The target is an ArsR family transcriptional regulator from Candidatus Diapherotrites archaeon.

Target sequence: MKQIPNSLFVEFLGDYPLIRVLDFLIENRIFDYSKKDICKYADVSWNTLEDFWDGLEKNGLVTHTRKVGKANMYKLNTANPMANQLIELDKALMKQAMDKLDEHEKVKIVARSH

Starting antibody Fv, numbered sequentially along its heavy (HC) and light (LC) chains: VH: DVQLQESGPSLVKPSQTLSLTCSVTGDSLSLFGVSWIRKFPGNRLEYMGYVILFGFTLYNPSLKSRISITRDTSKNQYYLDLNSVTTEDTATYYCANNNLDYWGQGTLVTVSA VL: DIVLTQSPATLSVTPGNSVSLSCRASQSVRSSLHWYQQKSHESPRLLIKYASTLESGIPSRFRGRGRGTRFRLSINSVETEDFGMYFCQQRSSDHPTFGGGTKLEIK

The two are predicted to dock like this:
């Protein structure tokens, strides 16, 4: 489908590999993923992921969950306050965008009710 | 809105470390990070790397052994260090926001004995 | 690295005529391809983001198209202020890279 970034998180922070990985993990924080899956879904090369992955682990932004075959699985560490601040930023950006649309939609709804 | 300003020496000797500062004024930009880009004589642009968020970095592989990009959030300042420079590092150096839509004015650094 | 190849290296045009600049990527960058203008003694200026989205404040005579590996920037009815360097830049799966540039000059 279309490749233009649709996430407000990426548009606000910049369309960079690190930000695409964080955006993916925030959006999909209920599940865990292998590094291979993260590269695929965040559109990041393996070498680029390896450039910052150790930093994500060391700072506690991601956590190891389990091993599936030979693959280690990871997810966003929602116990980490910095991860929670990123989630709250994402929510705030979506709320701001939805508030702008809601003003437009509220006008439509009122017109239909008449 | 936001303004970025590069500062540092205009002349550096070979084998030394090139150190530049990017000072940021205006809302929000200081919370997220900056990129460094340089323009060589002959008008070739090279993306050097960034520092963003909690100090995470990404560096151009050709520079990875020599480059360090850091920040001081209390001063709204970002720093570029490039080690072991040669005359081929002579360029105009820019800092920019993460979306690369706000750029500093650039600072020419000449590497010469 | 994703290599961006721009052509032609130099393009001479009489004001009022239209031009088209090419950017080819060594591998797919999908739509994460952006165009910058840089005039003498100025910083780069973003013209087009995501292949075809015109940046706020940029005249409508500028148009971008393409995706994948082949991209073009068109300028309809070139004006005297349009002369300078034009760069494509990608921000897909690797670190950003720039093309070598096209110099747009007066004929």
């Amino acid at each position: 489908m279309k490749q233009i970034p649709n996430s407000l998180f990426v548009e606000f922070l910049g369309d960079y590999p690190l930000i695409r990985v964080l955006d993916f993990l925030i959006e999909n924080r209920i599940f865990d993923y292998s590094k291979k899956d993260i590269c695929k879904y965040a559109d990041v090369s393996w070498n680029t992921l390896e450039d910052f992955w150790d930093g994500l682990e060391k700072n506690g932004l991601v956590t190891h969950t389990r091993k599936v075959g030979k693959a280690n699985m990871y997810k966003l560490n929602t116990a980490n306050p910095m991860a929670n601040q990123l989630i709250e930023l994402d929510k705030a950006l979506m709320k701001q965008a939805m508030d702008k649309l809601d003003e437009h939609e509220k006008v439509k709804i009122v017109a239909r009710s008449h | 809105d936001v303004q970025l300003q590069e500062s540092g020496p205009s002349l550096v000797k070979p084998s030394q470390t090139l150190s530049l500062t990017c000072s940021v004024t205006g809302d929000s930009l200081s919370l997220f990070g900056v990129s460094w880009i340089r323009k060589f004589p002959g008008n070739r642009l090279e993306y050097m790397g960034y520092v963003i968020l909690f100090g995470f970095t990404l560096y151009n592989p050709s520079l990875k052994s020599r480059i360090s990009i850091t920040r001081d959030t209390s001063k709204n300042q970002y720093y570029l260090d490039l080690n072991s420079v040669t005359t081929e590092d002579t360029a105009t150096y820019y800092c920019a926001n993460n979306n690369l839509d706000y750029w500093g004015q650039g600072t020419l650094v000449t590497v010469s004995a | 690295d994703i290599v961006l190849t721009q052509s032609p290296a130099t393009l001479s045009v009489t004001p009022g005529n239209s031009v088209s600049l090419s950017c080819r990527a060594s591998q797919s960058v999908r739509s994460s391809l952006h165009w910058y203008q840089q005039k003498s003694h100025e910083s780069p200026r973003l013209l087009i983001k995501y292949a075809s989205t015109l940046e706020s404040g940029i005249p409508s005579r500028f148009r971008g198209r393409g995706r994948g590996t082949r991209f073009r920037l068109s300028i309809n009815s070139v004006e005297t202020e349009d002369f300078g360097m034009y760069f494509c830049q990608q921000r897909s799966s690797d670190h950003p890279t720039f093309g070598g540039g096209t110099k747009l000059e007066i004929k």

All structures and binding outcomes here are computed predictions, and none has been measured.

## Mutant 1

Q: LC Ser32 grazes target Gln3 and Asp15, while LC Asp94 hydrogen-bonds to target Ser45 and Thr48. True or false: LC Ser32Tyr/Asp94Glu would boost affinity?

A: True, predicted affinity rises, and this mutant becomes the reference, the design on which further mutations are made. The pose shifts: LC Tyr32 packs against and hydrogen-bonds to target Arg20 and Asp43, while LC Glu94 meets target Phe52 and the like-charged Asp51. The tyrosine's reach may outweigh that repulsion, though neither mutation is tested alone.

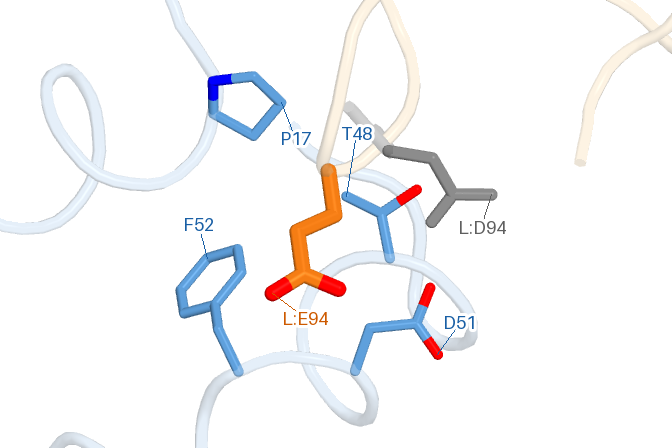
LC Asp94Glu near target Asp51 and Phe52, with the old binder overlaid on the new pose (old side chain gray, new orange, target blue). These views use one predicted model apiece and draw its polar contacts as dashes; only those that persist from model to model count as bonds in the text.

## Mutant 2

Q: LC Pro96 rests against target Tyr16. Does LC Pro96Leu hurt binding?

A: No, it is predicted to be essentially neutral, and the reference stays. Leucine meets the same ring, apparently trading one nonpolar contact for another.

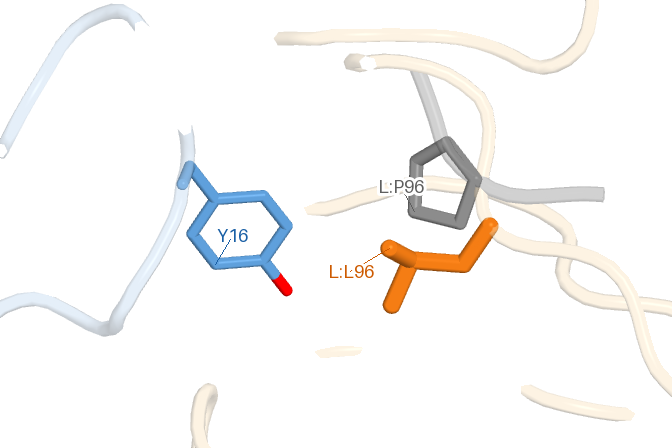
LC Pro96Leu beside target Tyr16.

## Mutant 3

Q: HC Tyr50 contacts target Tyr16. LC Tyr50 lies against target Gln3 and Asp15, hydrogen-bonding to the latter. What is the expected outcome of HC Tyr50His/LC Tyr50Gly?

A: Binding is likely impaired relative to the reference. The histidine still contacts target Tyr16, but the glycine only brushes Gln3. Losing the LC ring and its hydrogen bond is a plausible cause.

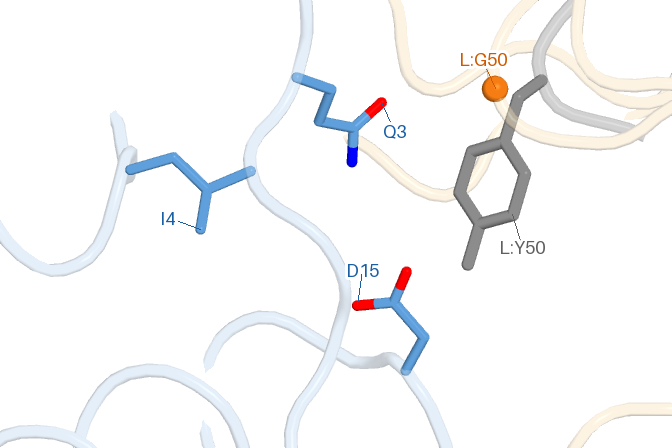
LC Tyr50Gly near target Gln3 and Asp15.

## Mutant 4

Q: HC Ile52 lightly touches target Leu13 and Ile19, and LC Tyr50 engages target Gln3 and Asp15. Could HC Ile52Val/LC Tyr50Phe strengthen binding?

A: No, predicted binding falls sharply. Valine keeps the faint contacts, while phenylalanine stays against target Asp15 but loses the hydrogen bond and the Gln3 contact. The missing hydroxyl may contribute, but hardly explains a larger drop than in the glycine mutant.

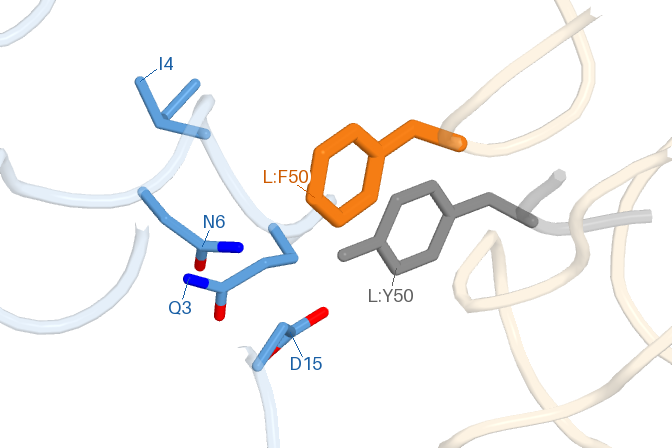
LC Tyr50Phe near target Gln3, Asn6 and Asp15.

## Mutant 5

Q: HC Ser35 hydrogen-bonds to target Tyr16, and LC Arg91 leans on that ring. How does HC Ser35Asp/LC Arg91Ala change binding?

A: It erodes predicted binding. Aspartate keeps the hydrogen bond, but both the alanine and HC Tyr47 lose touch with target Tyr16. Removing bulk and adding negative charge may leave the ring less well housed.

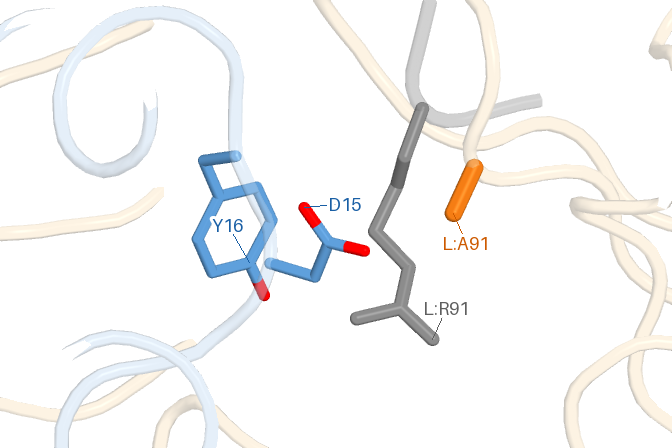
LC Arg91Ala near target Asp15 and Tyr16.

## Mutant 6

Q: HC Phe32 sits against target Phe12. True or false: HC Phe32Val would raise affinity?

A: False; computed affinity stays level, and the mutation is not kept. Valine contacts target Phe12 and Leu13, suggesting that a smaller hydrophobic group serves this patch too.

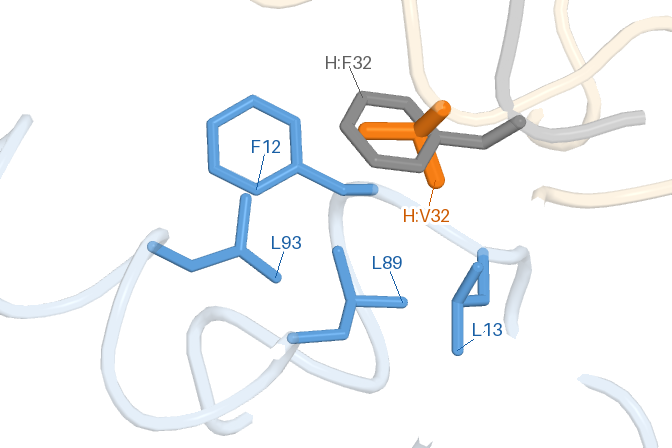
HC Phe32Val near target Phe12 and Leu13.

## Mutant 7

Q: HC Ile52 skims target Leu13 and Ile19, while LC Tyr32 hydrogen-bonds to target Arg20 and Asp43. Would HC Ile52Phe/LC Tyr32Glu hurt binding?

A: Yes, predicted binding suffers greatly. The complex cannot be modelled reliably, so there are no contacts to interpret. Glutamate might repel target Asp43, or phenylalanine might crowd the interface.

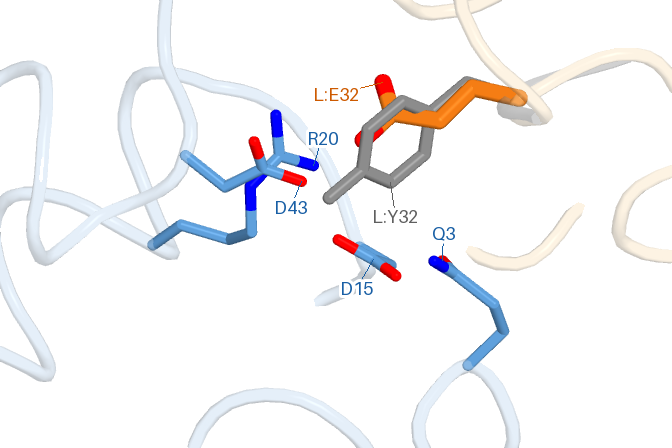
LC Tyr32Glu, overlaid on the reference pose, near target Arg20 and Asp43.

## Mutant 8

Q: LC Ser92 scarcely reaches target Pro17 and Thr48, and LC Pro96 contacts target Tyr16. How should LC Ser92Phe/Pro96Leu compare with the reference?

A: Binding is expected to improve, and both mutations carry forward. LC Phe92 covers target Val44 and Ser45, and its backbone hydrogen-bonds to target Arg20. The leucine stays on target Tyr16. Since it was neutral alone, the gain probably comes from the added aromatic packing or from the pair together.

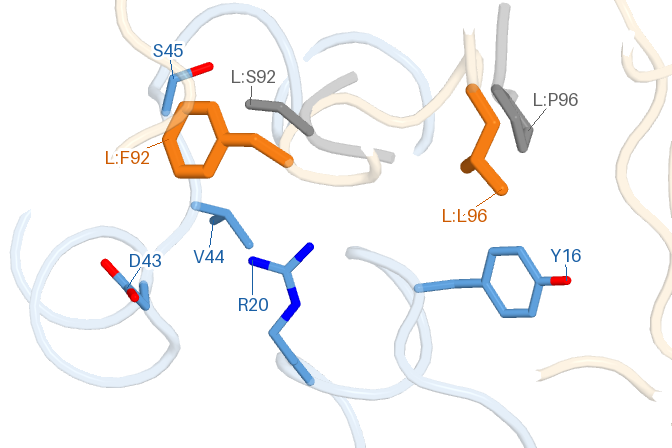
LC Ser92Phe/Pro96Leu with target Tyr16, Arg20, Val44 and Ser45.

## Mutant 9

Q: HC Tyr50, in CDR-H2, lies against target Tyr16. Could HC Tyr50Pro boost binding?

A: Yes, modelled binding strengthens, giving a new reference. Proline keeps that contact, while HC Ile52, Leu53 and Phe56 gain contacts with target Tyr16, Leu86 and Leu18, respectively. A compact nonpolar residue may let the loop settle closer.

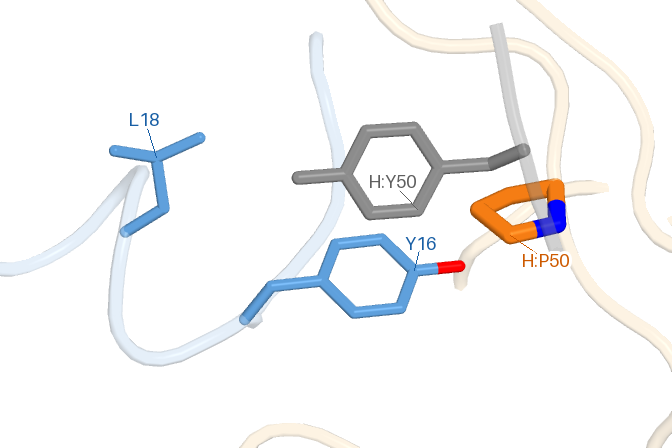
HC Tyr50Pro near target Tyr16 and Leu18.

## Mutant 10

Q: LC Arg91 now hydrogen-bonds to the backbone of target Asp15, and LC Leu96 contacts target Tyr16. What does LC Arg91Lys/Leu96Asp do to binding?

A: It weakens predicted binding. Lysine remains against target Asp15 without that bond, and aspartate hardly reaches Tyr16. Either the lost bond or a charge replacing nonpolar packing could be responsible.

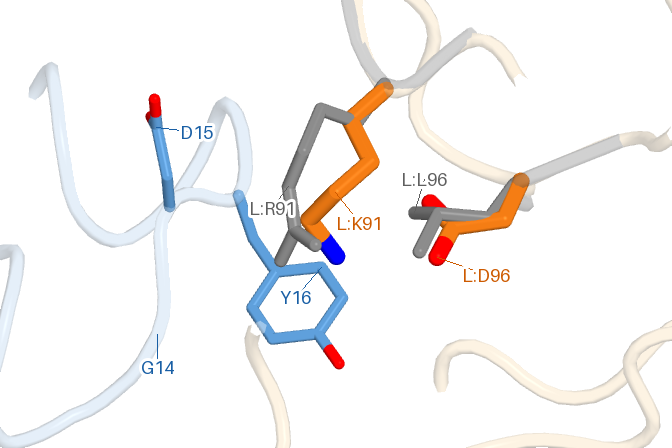
LC Arg91Lys/Leu96Asp near target Asp15 and Tyr16.

## Mutant 11

Q: HC Ser30 makes glancing contact with target Phe12. True or false: HC Ser30Arg would boost affinity?

A: False; predicted affinity is about the same, and the reference stands. Arginine finds no lasting partner, probably because it lies at the rim of the interface.

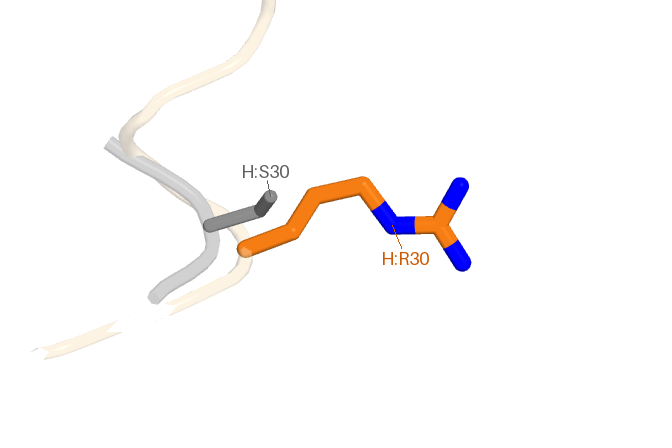
HC Ser30Arg, with no target residue close enough to show.

## Mutant 12

Q: HC Ile52 contacts target Tyr16 and Ile19. HC Asn98 hydrogen-bonds to the backbone of target Leu13 and, through its own backbone, to target Tyr16. Does HC Ile52Pro/Asn98Arg harm binding?

A: Yes, computed binding suffers. Arginine preserves both bonds, but the new proline has no stable contact, and HC Pro50 and Leu58 come away from target Tyr16. A distorted CDR-H2 is one possible explanation.

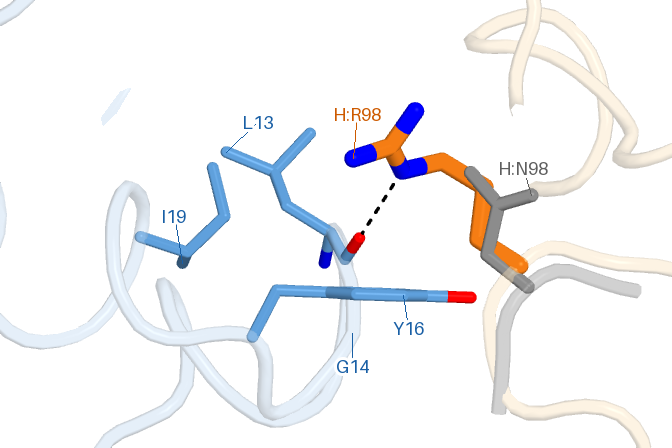
HC Asn98Arg near target Leu13, Tyr16 and Ile19.

## Mutant 13

Q: HC Pro50 rests on target Tyr16. What outcome is expected from HC Pro50Asp?

A: Binding is likely impaired. Aspartate adds a hydrogen bond to target Tyr16, but HC Tyr47 loses its own, and HC Ile52 leaves target Ile19. The new bond probably fails to repay the cost of burying a charge.

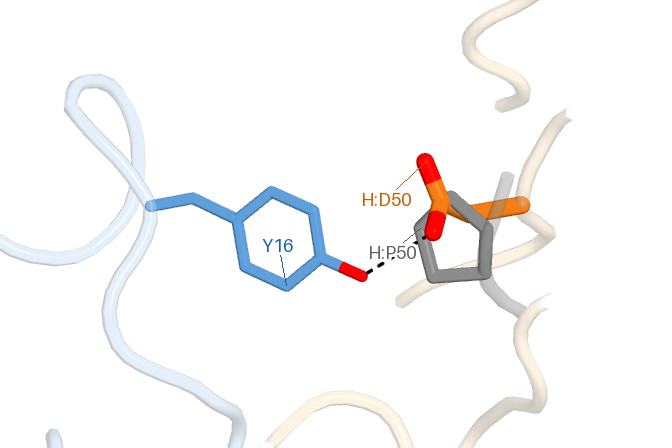
HC Pro50Asp beside target Tyr16.

## Mutant 14

Q: HC Ile52 touches target Tyr16 and Ile19, while HC Asn98 bonds to target Leu13 and Tyr16. Could HC Ile52Thr/Asn98Pro tighten binding?

A: No, it is predicted to reduce binding. Threonine makes no consistent contact, and proline touches target Leu13 but cannot donate a hydrogen bond to its backbone. Either loss could matter.

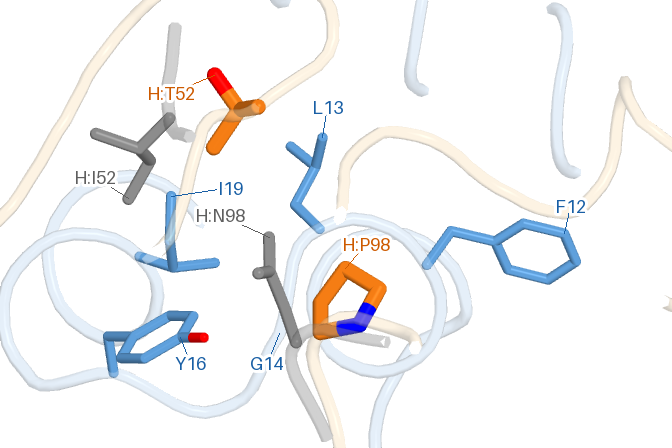
HC Ile52Thr/Asn98Pro near target Leu13, Tyr16 and Ile19.

## Mutant 15

Q: HC Leu31 brushes target Phe12, and LC Glu94 contacts target Phe52. How does HC Leu31Tyr/LC Glu94His change binding?

A: It boosts predicted binding, and this becomes the reference. The tyrosine only grazes target Glu11 and Phe12. The histidine nestles among target Tyr16, Pro17, Leu18 and Phe52, hydrogen-bonding to the Leu18 backbone. Its ring plausibly suits this largely nonpolar patch better than a carboxylate, though its effect is not isolated.

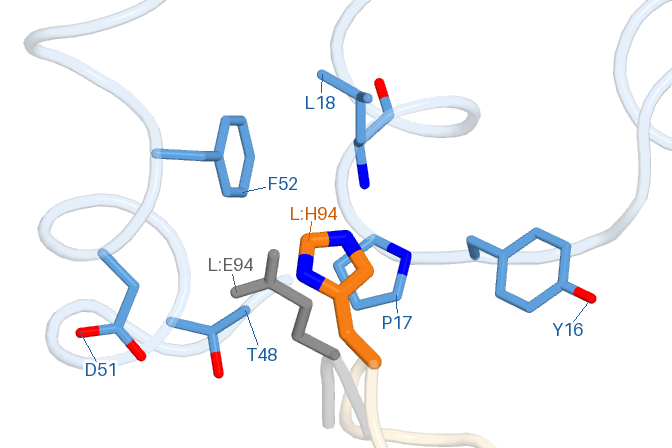
LC Glu94His with target Tyr16, Pro17, Leu18 and Phe52.

## Mutant 16

Q: HC Asn98 bonds to target Leu13 and Tyr16, and LC Tyr50 now hydrogen-bonds to target Asn6 and Asp15. True or false: HC Asn98Leu/LC Tyr50Leu would raise affinity?

A: False; predicted affinity drops steeply. The backbone bond to target Tyr16 survives, but the bonds to Leu13, Asn6 and Asp15 vanish. Leucine's lack of a polar group is the likely problem at one or both sites.

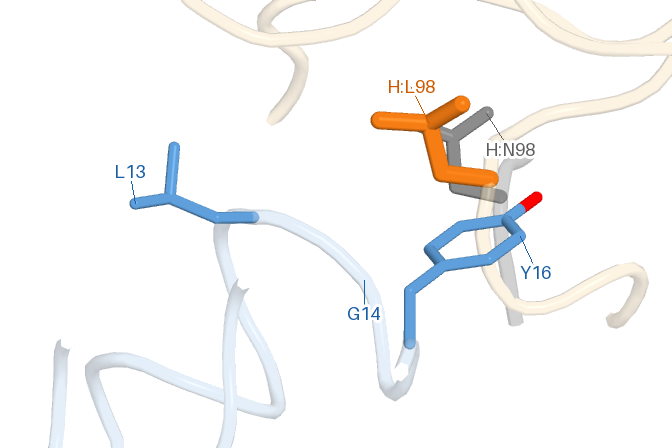
HC Asn98Leu near target Leu13, Gly14 and Tyr16.

## Mutant 17

Q: HC Phe56 lies on target Leu18, Leu22 and Leu61. Does HC Phe56Trp hurt binding?

A: No, it is essentially neutral in the prediction, and the reference stays. Tryptophan keeps those contacts and adds target Met82, so this hydrophobic patch seems to accept a larger ring without rewarding it.

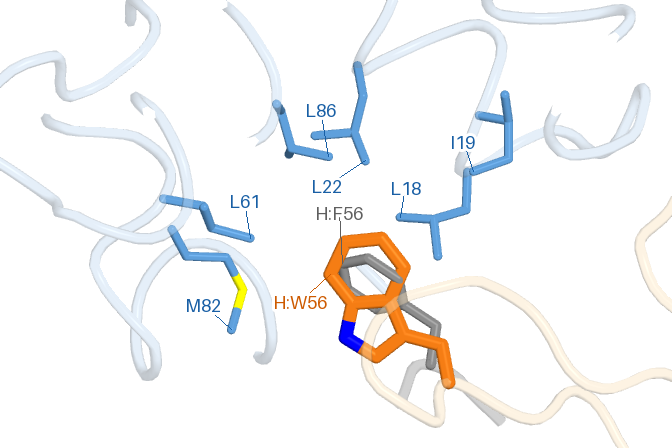
HC Phe56Trp with target Leu18, Leu22, Leu61 and Met82.

## The resulting design

Mutant 15 is the best overall, with predicted binding far better than the starting antibody's. It carries HC Leu31Tyr/Tyr50Pro and LC Ser32Tyr/Ser92Phe/Asp94His/Pro96Leu.

Final sequence: VH: DVQLQESGPSLVKPSQTLSLTCSVTGDSLSYFGVSWIRKFPGNRLEYMGPVILFGFTLYNPSLKSRISITRDTSKNQYYLDLNSVTTEDTATYYCANNNLDYWGQGTLVTVSA VL: DIVLTQSPATLSVTPGNSVSLSCRASQSVRSYLHWYQQKSHESPRLLIKYASTLESGIPSRFRGRGRGTRFRLSINSVETEDFGMYFCQQRFSHHLTFGGGTKLEIK

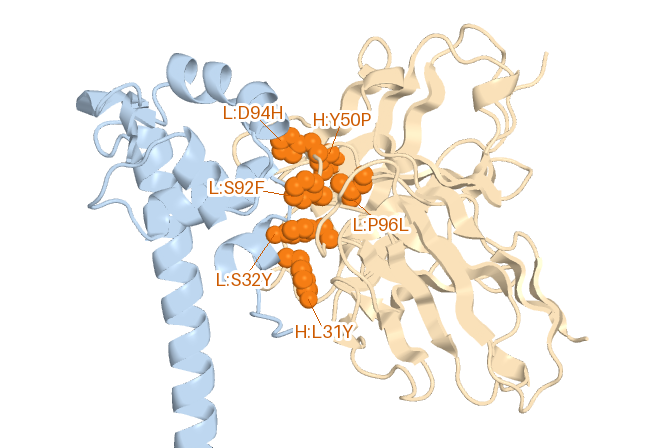
The final complex, with the target pale blue, the binder pale orange and side chains that differ from the start as orange spheres.

## What the target wants

The predictions favor a snug, largely uncharged pocket around target Tyr16. HC Pro50, Ile52 and Leu58 and LC His94 and Leu96 line it, while HC Ser35, Tyr47 and the Asn98 backbone supply hydrogen bonds. At HC position 50, proline outperforms both tyrosine and aspartate.

Nearby, they favor side chains that donate hydrogen bonds: LC Tyr50 to target Asn6 and Asp15, LC Tyr32 to target Asp43, and LC Arg91 and HC Asn98 to the target backbone at Asp15 and Leu13. Aromatic rings cover the hydrophobic patches, with LC Phe92 on target Val44, HC Phe54 on target Met82 and Leu86, and HC Phe56 on target Leu18, Leu22 and Leu61. HC positions 30, 32 and 56 tolerate the substitutions tried, without benefit.

The predictions argue against aspartate around target Tyr16, against removing either LC Tyr32 or Tyr50, and against replacing HC Ile52, HC Asn98 or LC Arg91. Apart from HC Pro50Asp, these warnings come from paired mutations, so each position's share remains uncertain.